Designing a minibinder against a DUF2835 domain protein

A proline set within a short helix is the most distinctive residue of this site on the DUF2835 domain-containing protein from Alteromonadaceae. Glutamates precede it, and a loop leads from the helix into a strand with an exposed edge. All structures and binding effects described here are computed, and none is measured.

Target sequence: MKIYFFNLRLSYEECRPLYLGTVQNMIVRTDSGERVQLPVANLRPYVEMQGLQGRFRLMVNEQNKIHSLERVS

Starting minibinder, 75 residues: MKKKLRVSVELIDKNGNTRELMEVEIKDKESLKEFINFIAEAKRKKLGENVKFIINGEDEDEDYVIDFKVEEVEE

Predicted complex (target, then binder):
């Protein structure tokens, strides 16, 4: 199990492409410097009226499949 | 074999400091046009009309520059 942390700070308006099929994946930069590709479908549940804001914990298995994604703050 | 576009959106402030705002993968050129227009409208609404938008550019001396760095990649 690999654990990554990253932060996102997108306004609500900047999140609109995530719903329109325009964007397939978002690439995030973890605290340790890795660039991790996430399907936008995994991020949509966290889009709120202030947009996509917060710190996230990503857990992936050894096959790089997403085990969990949780907003932690 | 499917080609897609990787787009990094960067803010260059008036001091020349660069900050990555987001990085996404987009499926084709038509979707890229929609993405750019959408992000540009969102940023113009927040930052006002003193924001210049460029694609794969450099060396701006205005208030804010939003640069779309576009690279064609293979999945």
């Amino acid at each position: 199990m690999k654990i990554y942390f990253f932060n996102l700070r997108l306004s609500y308006e900047e999140c609109r492409p995530l719903y329109l099929g325009t964007v397939q994946n978002m690439i995030v930069r973890t605290d340790s410097g890795e660039r991790v590709q996430l399907p936008v479908a995994n991020l949509r549940p966290y889009v709120e009226m202030q947009g996509l804001q917060g710190r996230f914990r990503l857990m992936v298995n050894e096959q790089n499949k997403i085990h969990s994604l949780e907003r932690v703050s | 074999m499917k080609k897609k576009l990787r787009v990094s959106v960067e803010l260059i402030d008036k001091n020349g400091n660069t900050r990555e705002l987001m990085e996404v993968e987009i499926k084709d050129k038509e979707s890229l046009k929609e993405f750019i227009n959408f992000i540009a409208e969102a940023k113009r609404k927040k930052l006002g009309e003193n924001v210049k938008f460029i694609i794969n550019g450099e060396d701006e001396d205005e208030d804010y520059v939003i640069d779309f760095k576009v690279e064609e990649v293979e999945e």

The binder pairs its second strand with the target strand at N25 and I27, and lays its first helix across target E13, E14, R16, P17, T22 and V23. Every change is made in the binder, and each mutant is compared with the reference, the best design so far.

Mutant 1. I26Y/F35L is computed to be strongly unfavorable. In the reference, binder F35 reaches from the helix to target P17 and V23, while I26, on the second strand, only grazes T22 and V23. The mutant has no reliable bound model. Leucine may underfill the nonpolar patch, or tyrosine may crowd it.

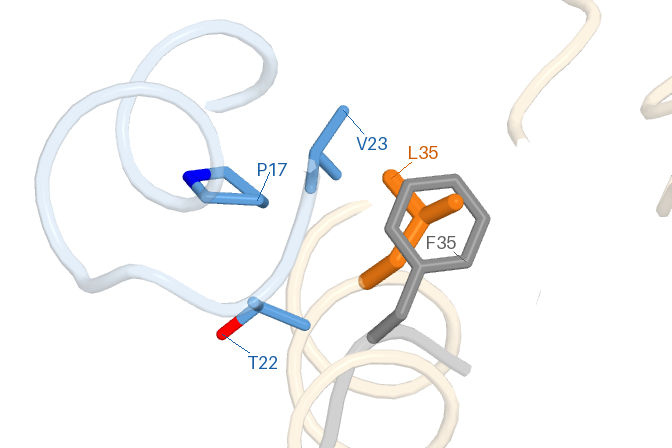
F35L placed on the reference structure near target P17, T22 and V23, with the old side chain gray, the new one orange and target residues blue. Throughout, dashed lines are the polar contacts of just the one model drawn; the description keeps to bonds found in a majority of the models.

Mutant 2. E25T/A42Y is computed to be roughly neutral, so the reference stays. Threonine keeps the strand's hydrogen bonds to target Q24 and N25 and adds contact with N25, while the helix tyrosine covers E14 as well as E13. These gains may be offset as binder V24 loses target M26 and binder I39 loses E14.

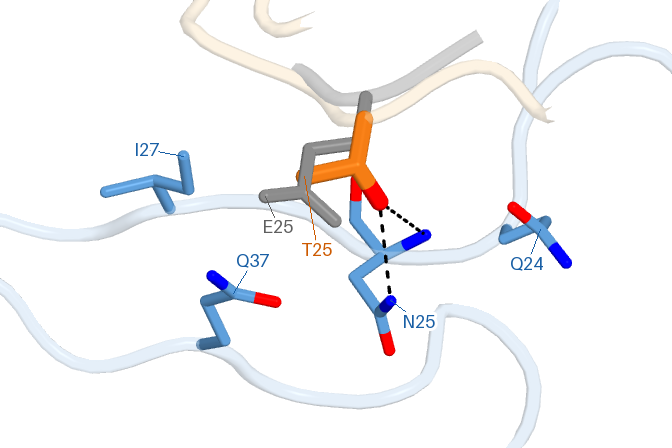
E25T beside target Q24, N25, I27 and Q37.

Mutant 3. For E25S/A42K, the computed effect is very unfavorable. No complex is placed with confidence, although lysine might seem suited to target E13, which binder A42 touches. Serine offers less surface to target I27 than glutamate and favors strands less than threonine, but either change could be responsible.

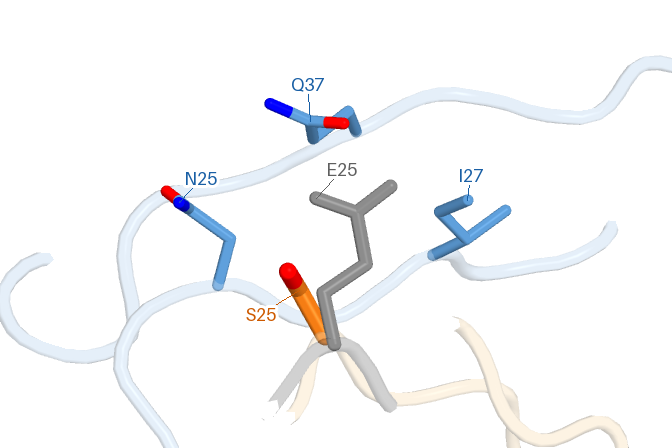
E25S beside target N25, I27 and Q37.

Mutant 4. V24A alone is computed to be highly unfavorable. Binder V24 sits in the pairing strand against target V23 and M26, and with alanine the docking becomes uncertain. Removing two methyl groups probably leaves a gap between nonpolar surfaces and weakens the strand.

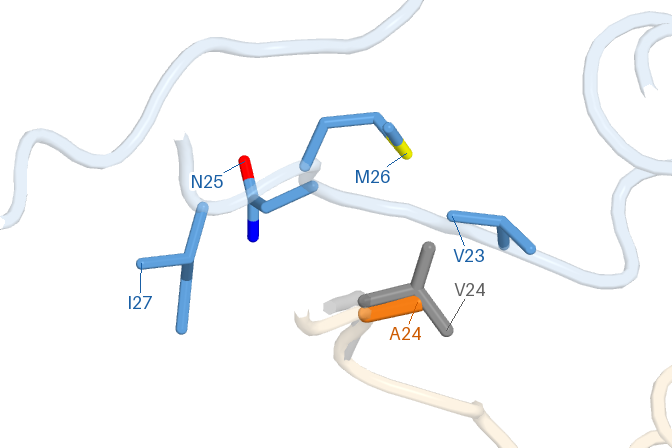
V24A with target V23, N25, M26 and I27.

Mutant 5. K27T/D67T is computed to be favorable and becomes the reference. Binder loop position 27 only brushes target T22 and Q24 with either side chain, and position 67, on the fourth strand, has no lasting target contact. Elsewhere, binder L21 now rests on target L10 and E14. The changed residues' own contacts do not explain the gain.

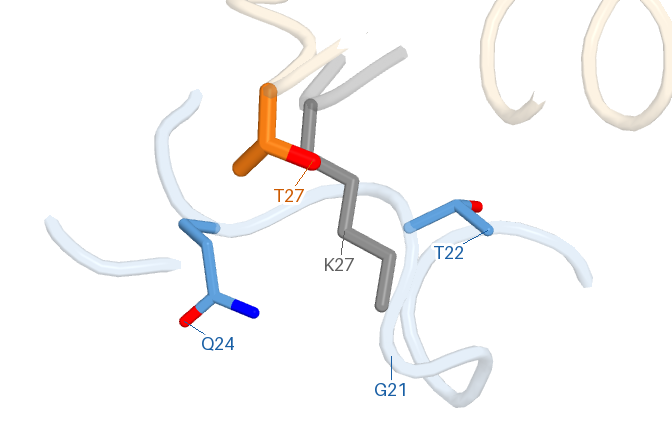
K27T near target G21, T22 and Q24.

Mutant 6. R6D/F38H comes out as strongly unfavorable in the computation. Binder R6, on the first strand, lies on target I27, and helix residue F38 covers R16, P17 and L20. Aspartate would remove a like charge near target R35, yet no dependable complex emerges. Its short reach, or histidine's polarity on a largely nonpolar patch, may be the cost.

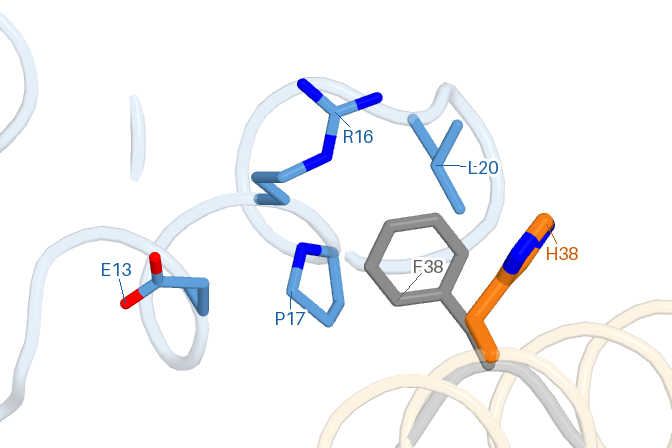
F38H placed on the reference structure by target E13, R16, P17 and L20.

Mutant 7. L21F/E23D is computed to be very unfavorable. On the pairing strand, binder L21 contacts target L10 and E14, while E23 pairs with I27 and forms a salt bridge with R35. The mutant's placement is uncertain. The ring may be too bulky, or aspartate too short and too poor a strand former.

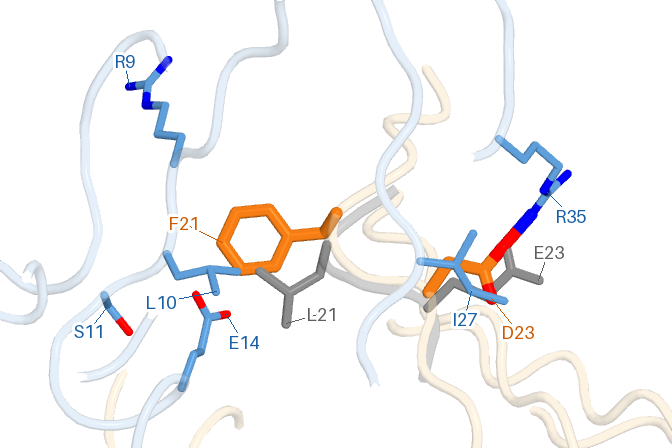
L21F and E23D with target R9, L10, E14, I27 and R35.

Mutant 8. With L21F/I26F, the computed result is also highly unfavorable. Rings replace the binder leucine on target L10 and E14 and the isoleucine that skims T22, and no credible pose results. L21F and an aromatic residue at 26 have each appeared in another poor pair, so both are suspect.

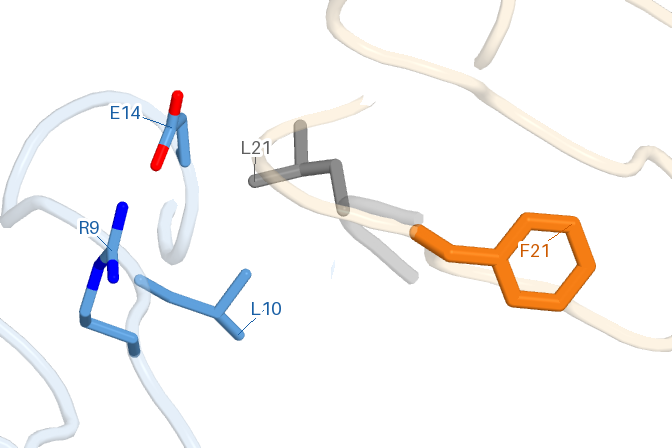
L21F placed on the reference structure near target R9, L10 and E14.

Mutant 9. The single change F35W is computed to be strongly unfavorable. Phenylalanine fits against target P17 and V23, whereas tryptophan yields no trustworthy complex. Both are aromatic, so the likely problem is fitting the larger indole into this space.

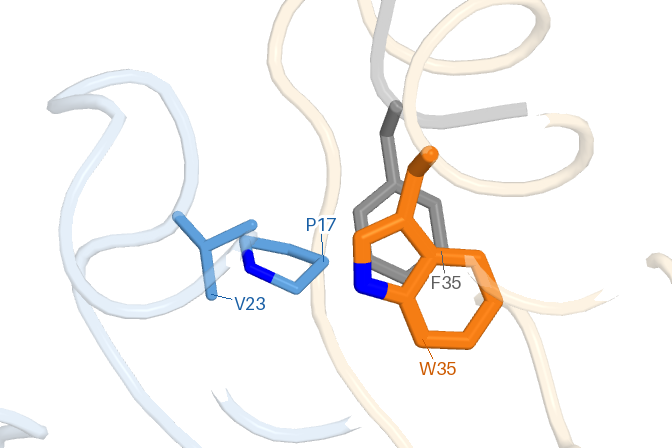
F35W facing target P17 and V23.

Mutant 10. F38I is computed to be favorable and is carried forward. Isoleucine keeps the helix in contact with target P17 and L20, though in this model it gives up R16. A compact aliphatic group may seat better here than a flat ring, even while touching less of the target.

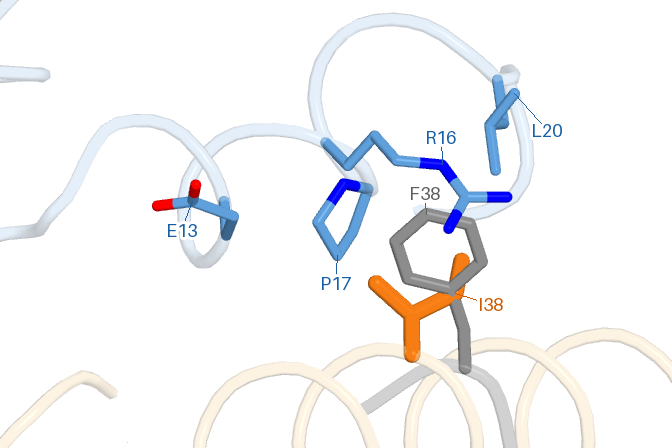
F38I among target E13, R16, P17 and L20.

Mutant 11. E23L/K43R makes little computed difference and is not kept. Leucine preserves the backbone pairing with target I27 and trades the R35 salt bridge for packing, while arginine keeps the helix's salt bridge to E14. Binder T27 gains a hydrogen bond to target T22, but binder R6 leaves I27 and R35, and binder E20 loses its bridge to R29. The charge at position 23 thus appears replaceable.

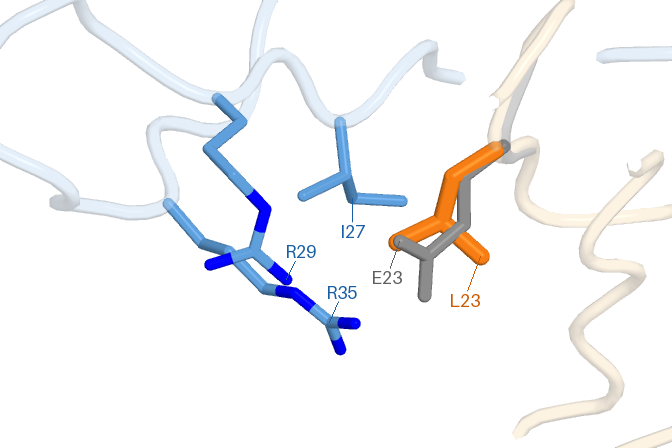
E23L with target I27, R29 and R35.

Mutant 12. R19D/E34F is computed to be unfavorable. Binder R19, on the second strand, lies against target R9 despite their like charges, and helix residue E34 rests on T22. Both replacements hardly reach those partners. The lost packing may outweigh any relief of charge repulsion.

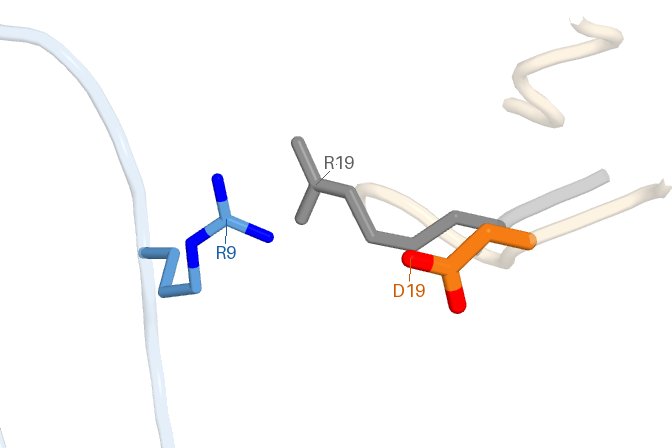
R19D next to target R9.

Mutant 13. The computed effect of E34L/K45T is very unfavorable. In the binder helix, E34 contacts target T22 and K45 just reaches E13; the mutant cannot be docked reliably. This is a second poor pair with a hydrophobic residue at 34, although threonine could also weaken the helix.

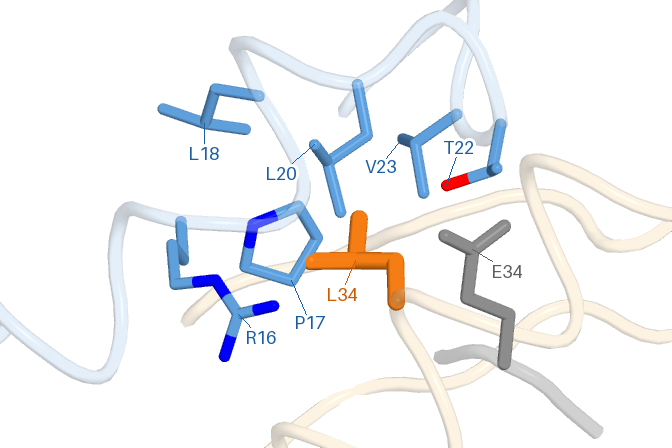
E34L placed on the reference structure near target P17, L20, T22 and V23.

Mutant 14. The reversion T27K is computed to be about neutral, and threonine stays. Threonine rests on target Q24, whereas lysine only skims G21, T22 and Q24. This loop position seems tolerant, which cautions against crediting K27T alone for the gain in mutant 5.

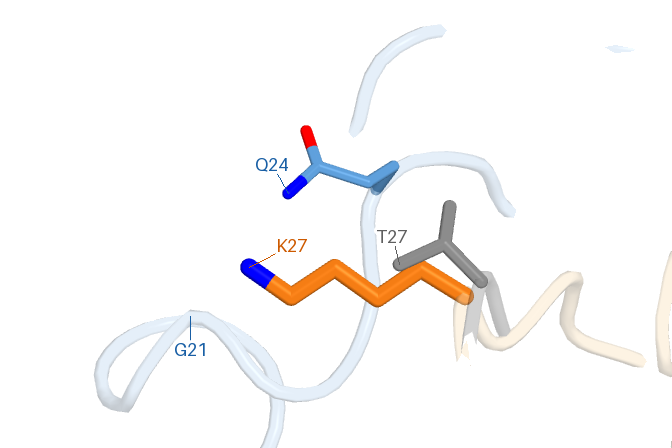
T27K near target G21 and Q24.

Mutant 15. E23Y/E25N is computed to be highly unfavorable. Tyrosine still pairs with target I27 but replaces the R35 salt bridge with packing and a hydrogen bond. Asparagine bonds to Q37 while losing the backbone bond to Q24 and the side-chain bond to N25, and binder R19 leaves target R9. Poorer strand pairing may contribute, but these modest shifts do not fully explain so large a loss.

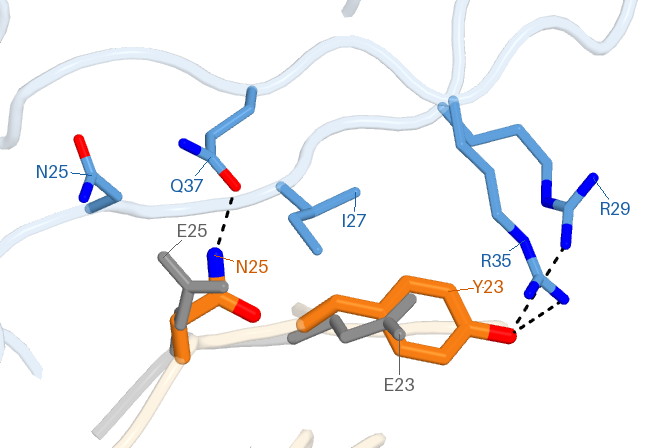
E23Y and E25N with target N25, I27, R29, R35 and Q37.

Mutant 16. For E25P/I38R, the computed outcome is strongly unfavorable, and no convincing complex remains. Proline lacks the amide hydrogen used in strand pairing, just where binder E25 bonds to target Q24 and N25. Arginine brings a charge to target P17 and L20, close to the positive R16. Either could disrupt the interface.

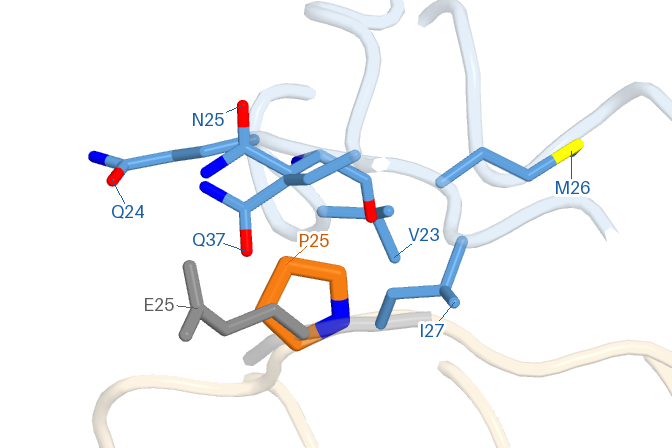
E25P placed on the reference structure along target Q24, N25, M26 and I27.

Mutant 17. M22K/S31E is computed to be very unfavorable. Binder strand residue M22 lies on target L10, and helix residue S31 touches T22. The mutant's position is unresolved. Burying lysine against leucine is a plausible cause, though the glutamate is not tested separately.

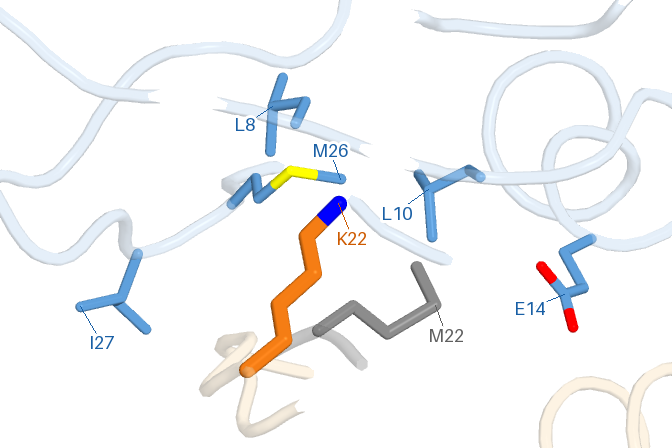
M22K placed on the reference structure near target L8, L10, E14 and M26.

Mutant 18. E25M/S31K is computed to be favorable and becomes the reference. Methionine keeps the backbone bond to target N25 and lies across N25 and I27, giving up glutamate's other hydrogen bonds. Lysine touches T22 as serine did, and binder T27 loses its packing on Q24. Nonpolar cover for the target strand may help, but the credit belongs to the pair.

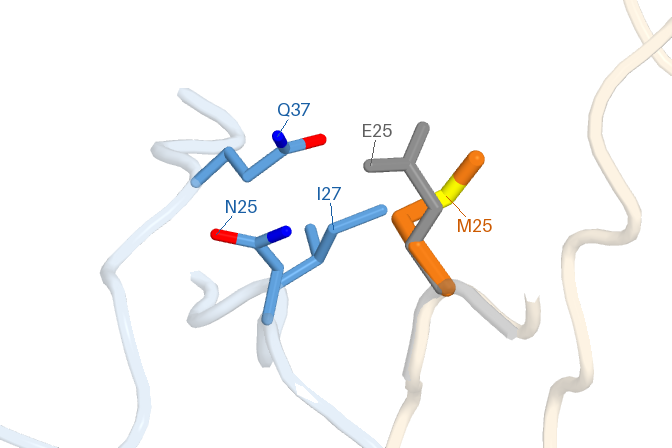
E25M beside target N25, I27 and Q37.

The best design overall is mutant 18, which carries E25M/K27T/S31K/F38I/D67T. It is computed to be far more favorable than the start, with a confidently modelled interface.

Final sequence: MKKKLRVSVELIDKNGNTRELMEVMITDKEKLKEFINIIAEAKRKKLGENVKFIINGEDEDEDYVITFKVEEVEE

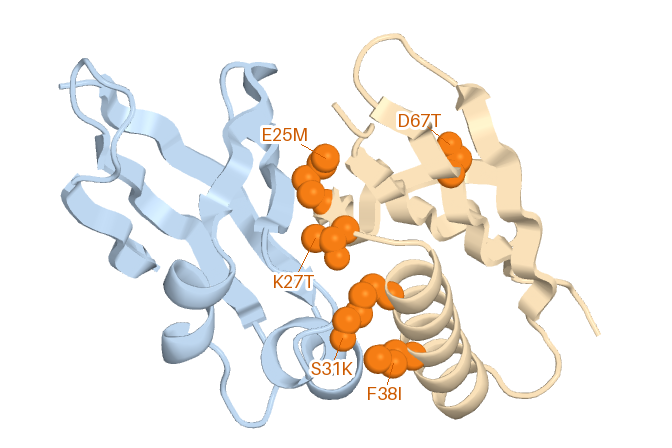
The final complex, with the target pale blue, the binder pale orange and side chains that differ from the start as orange spheres.

The predictions favor a binder that pairs with target I27 and N25 through the backbone of positions 23 and 25, with closely fitted nonpolar side chains alongside. The clearest preferences, from single changes, are valine over alanine at 24 against target V23 and M26, phenylalanine over tryptophan at 35 against P17 and V23, and isoleucine over phenylalanine at 38 against P17. Paired changes support leucine at 21 and methionine at 22 on target L10, isoleucine at 26, and methionine at 25 over I27.

Around this core, the final model favors long polar side chains: binder E20 and E23 meet target R29 and R35, binder K43 and K45 meet E14 and E13, and binder E34 bonds to T22. Positions 23 and 27 allow some variation. On the evidence of paired changes, the predictions argue against rings at 21 and 26, short polar residues or proline at 23 or 25, polar or charged groups at 22 and 38, and hydrophobic residues at 34. They also give no support to swapping binder R6 or R19 for aspartate merely to complement the target's charge.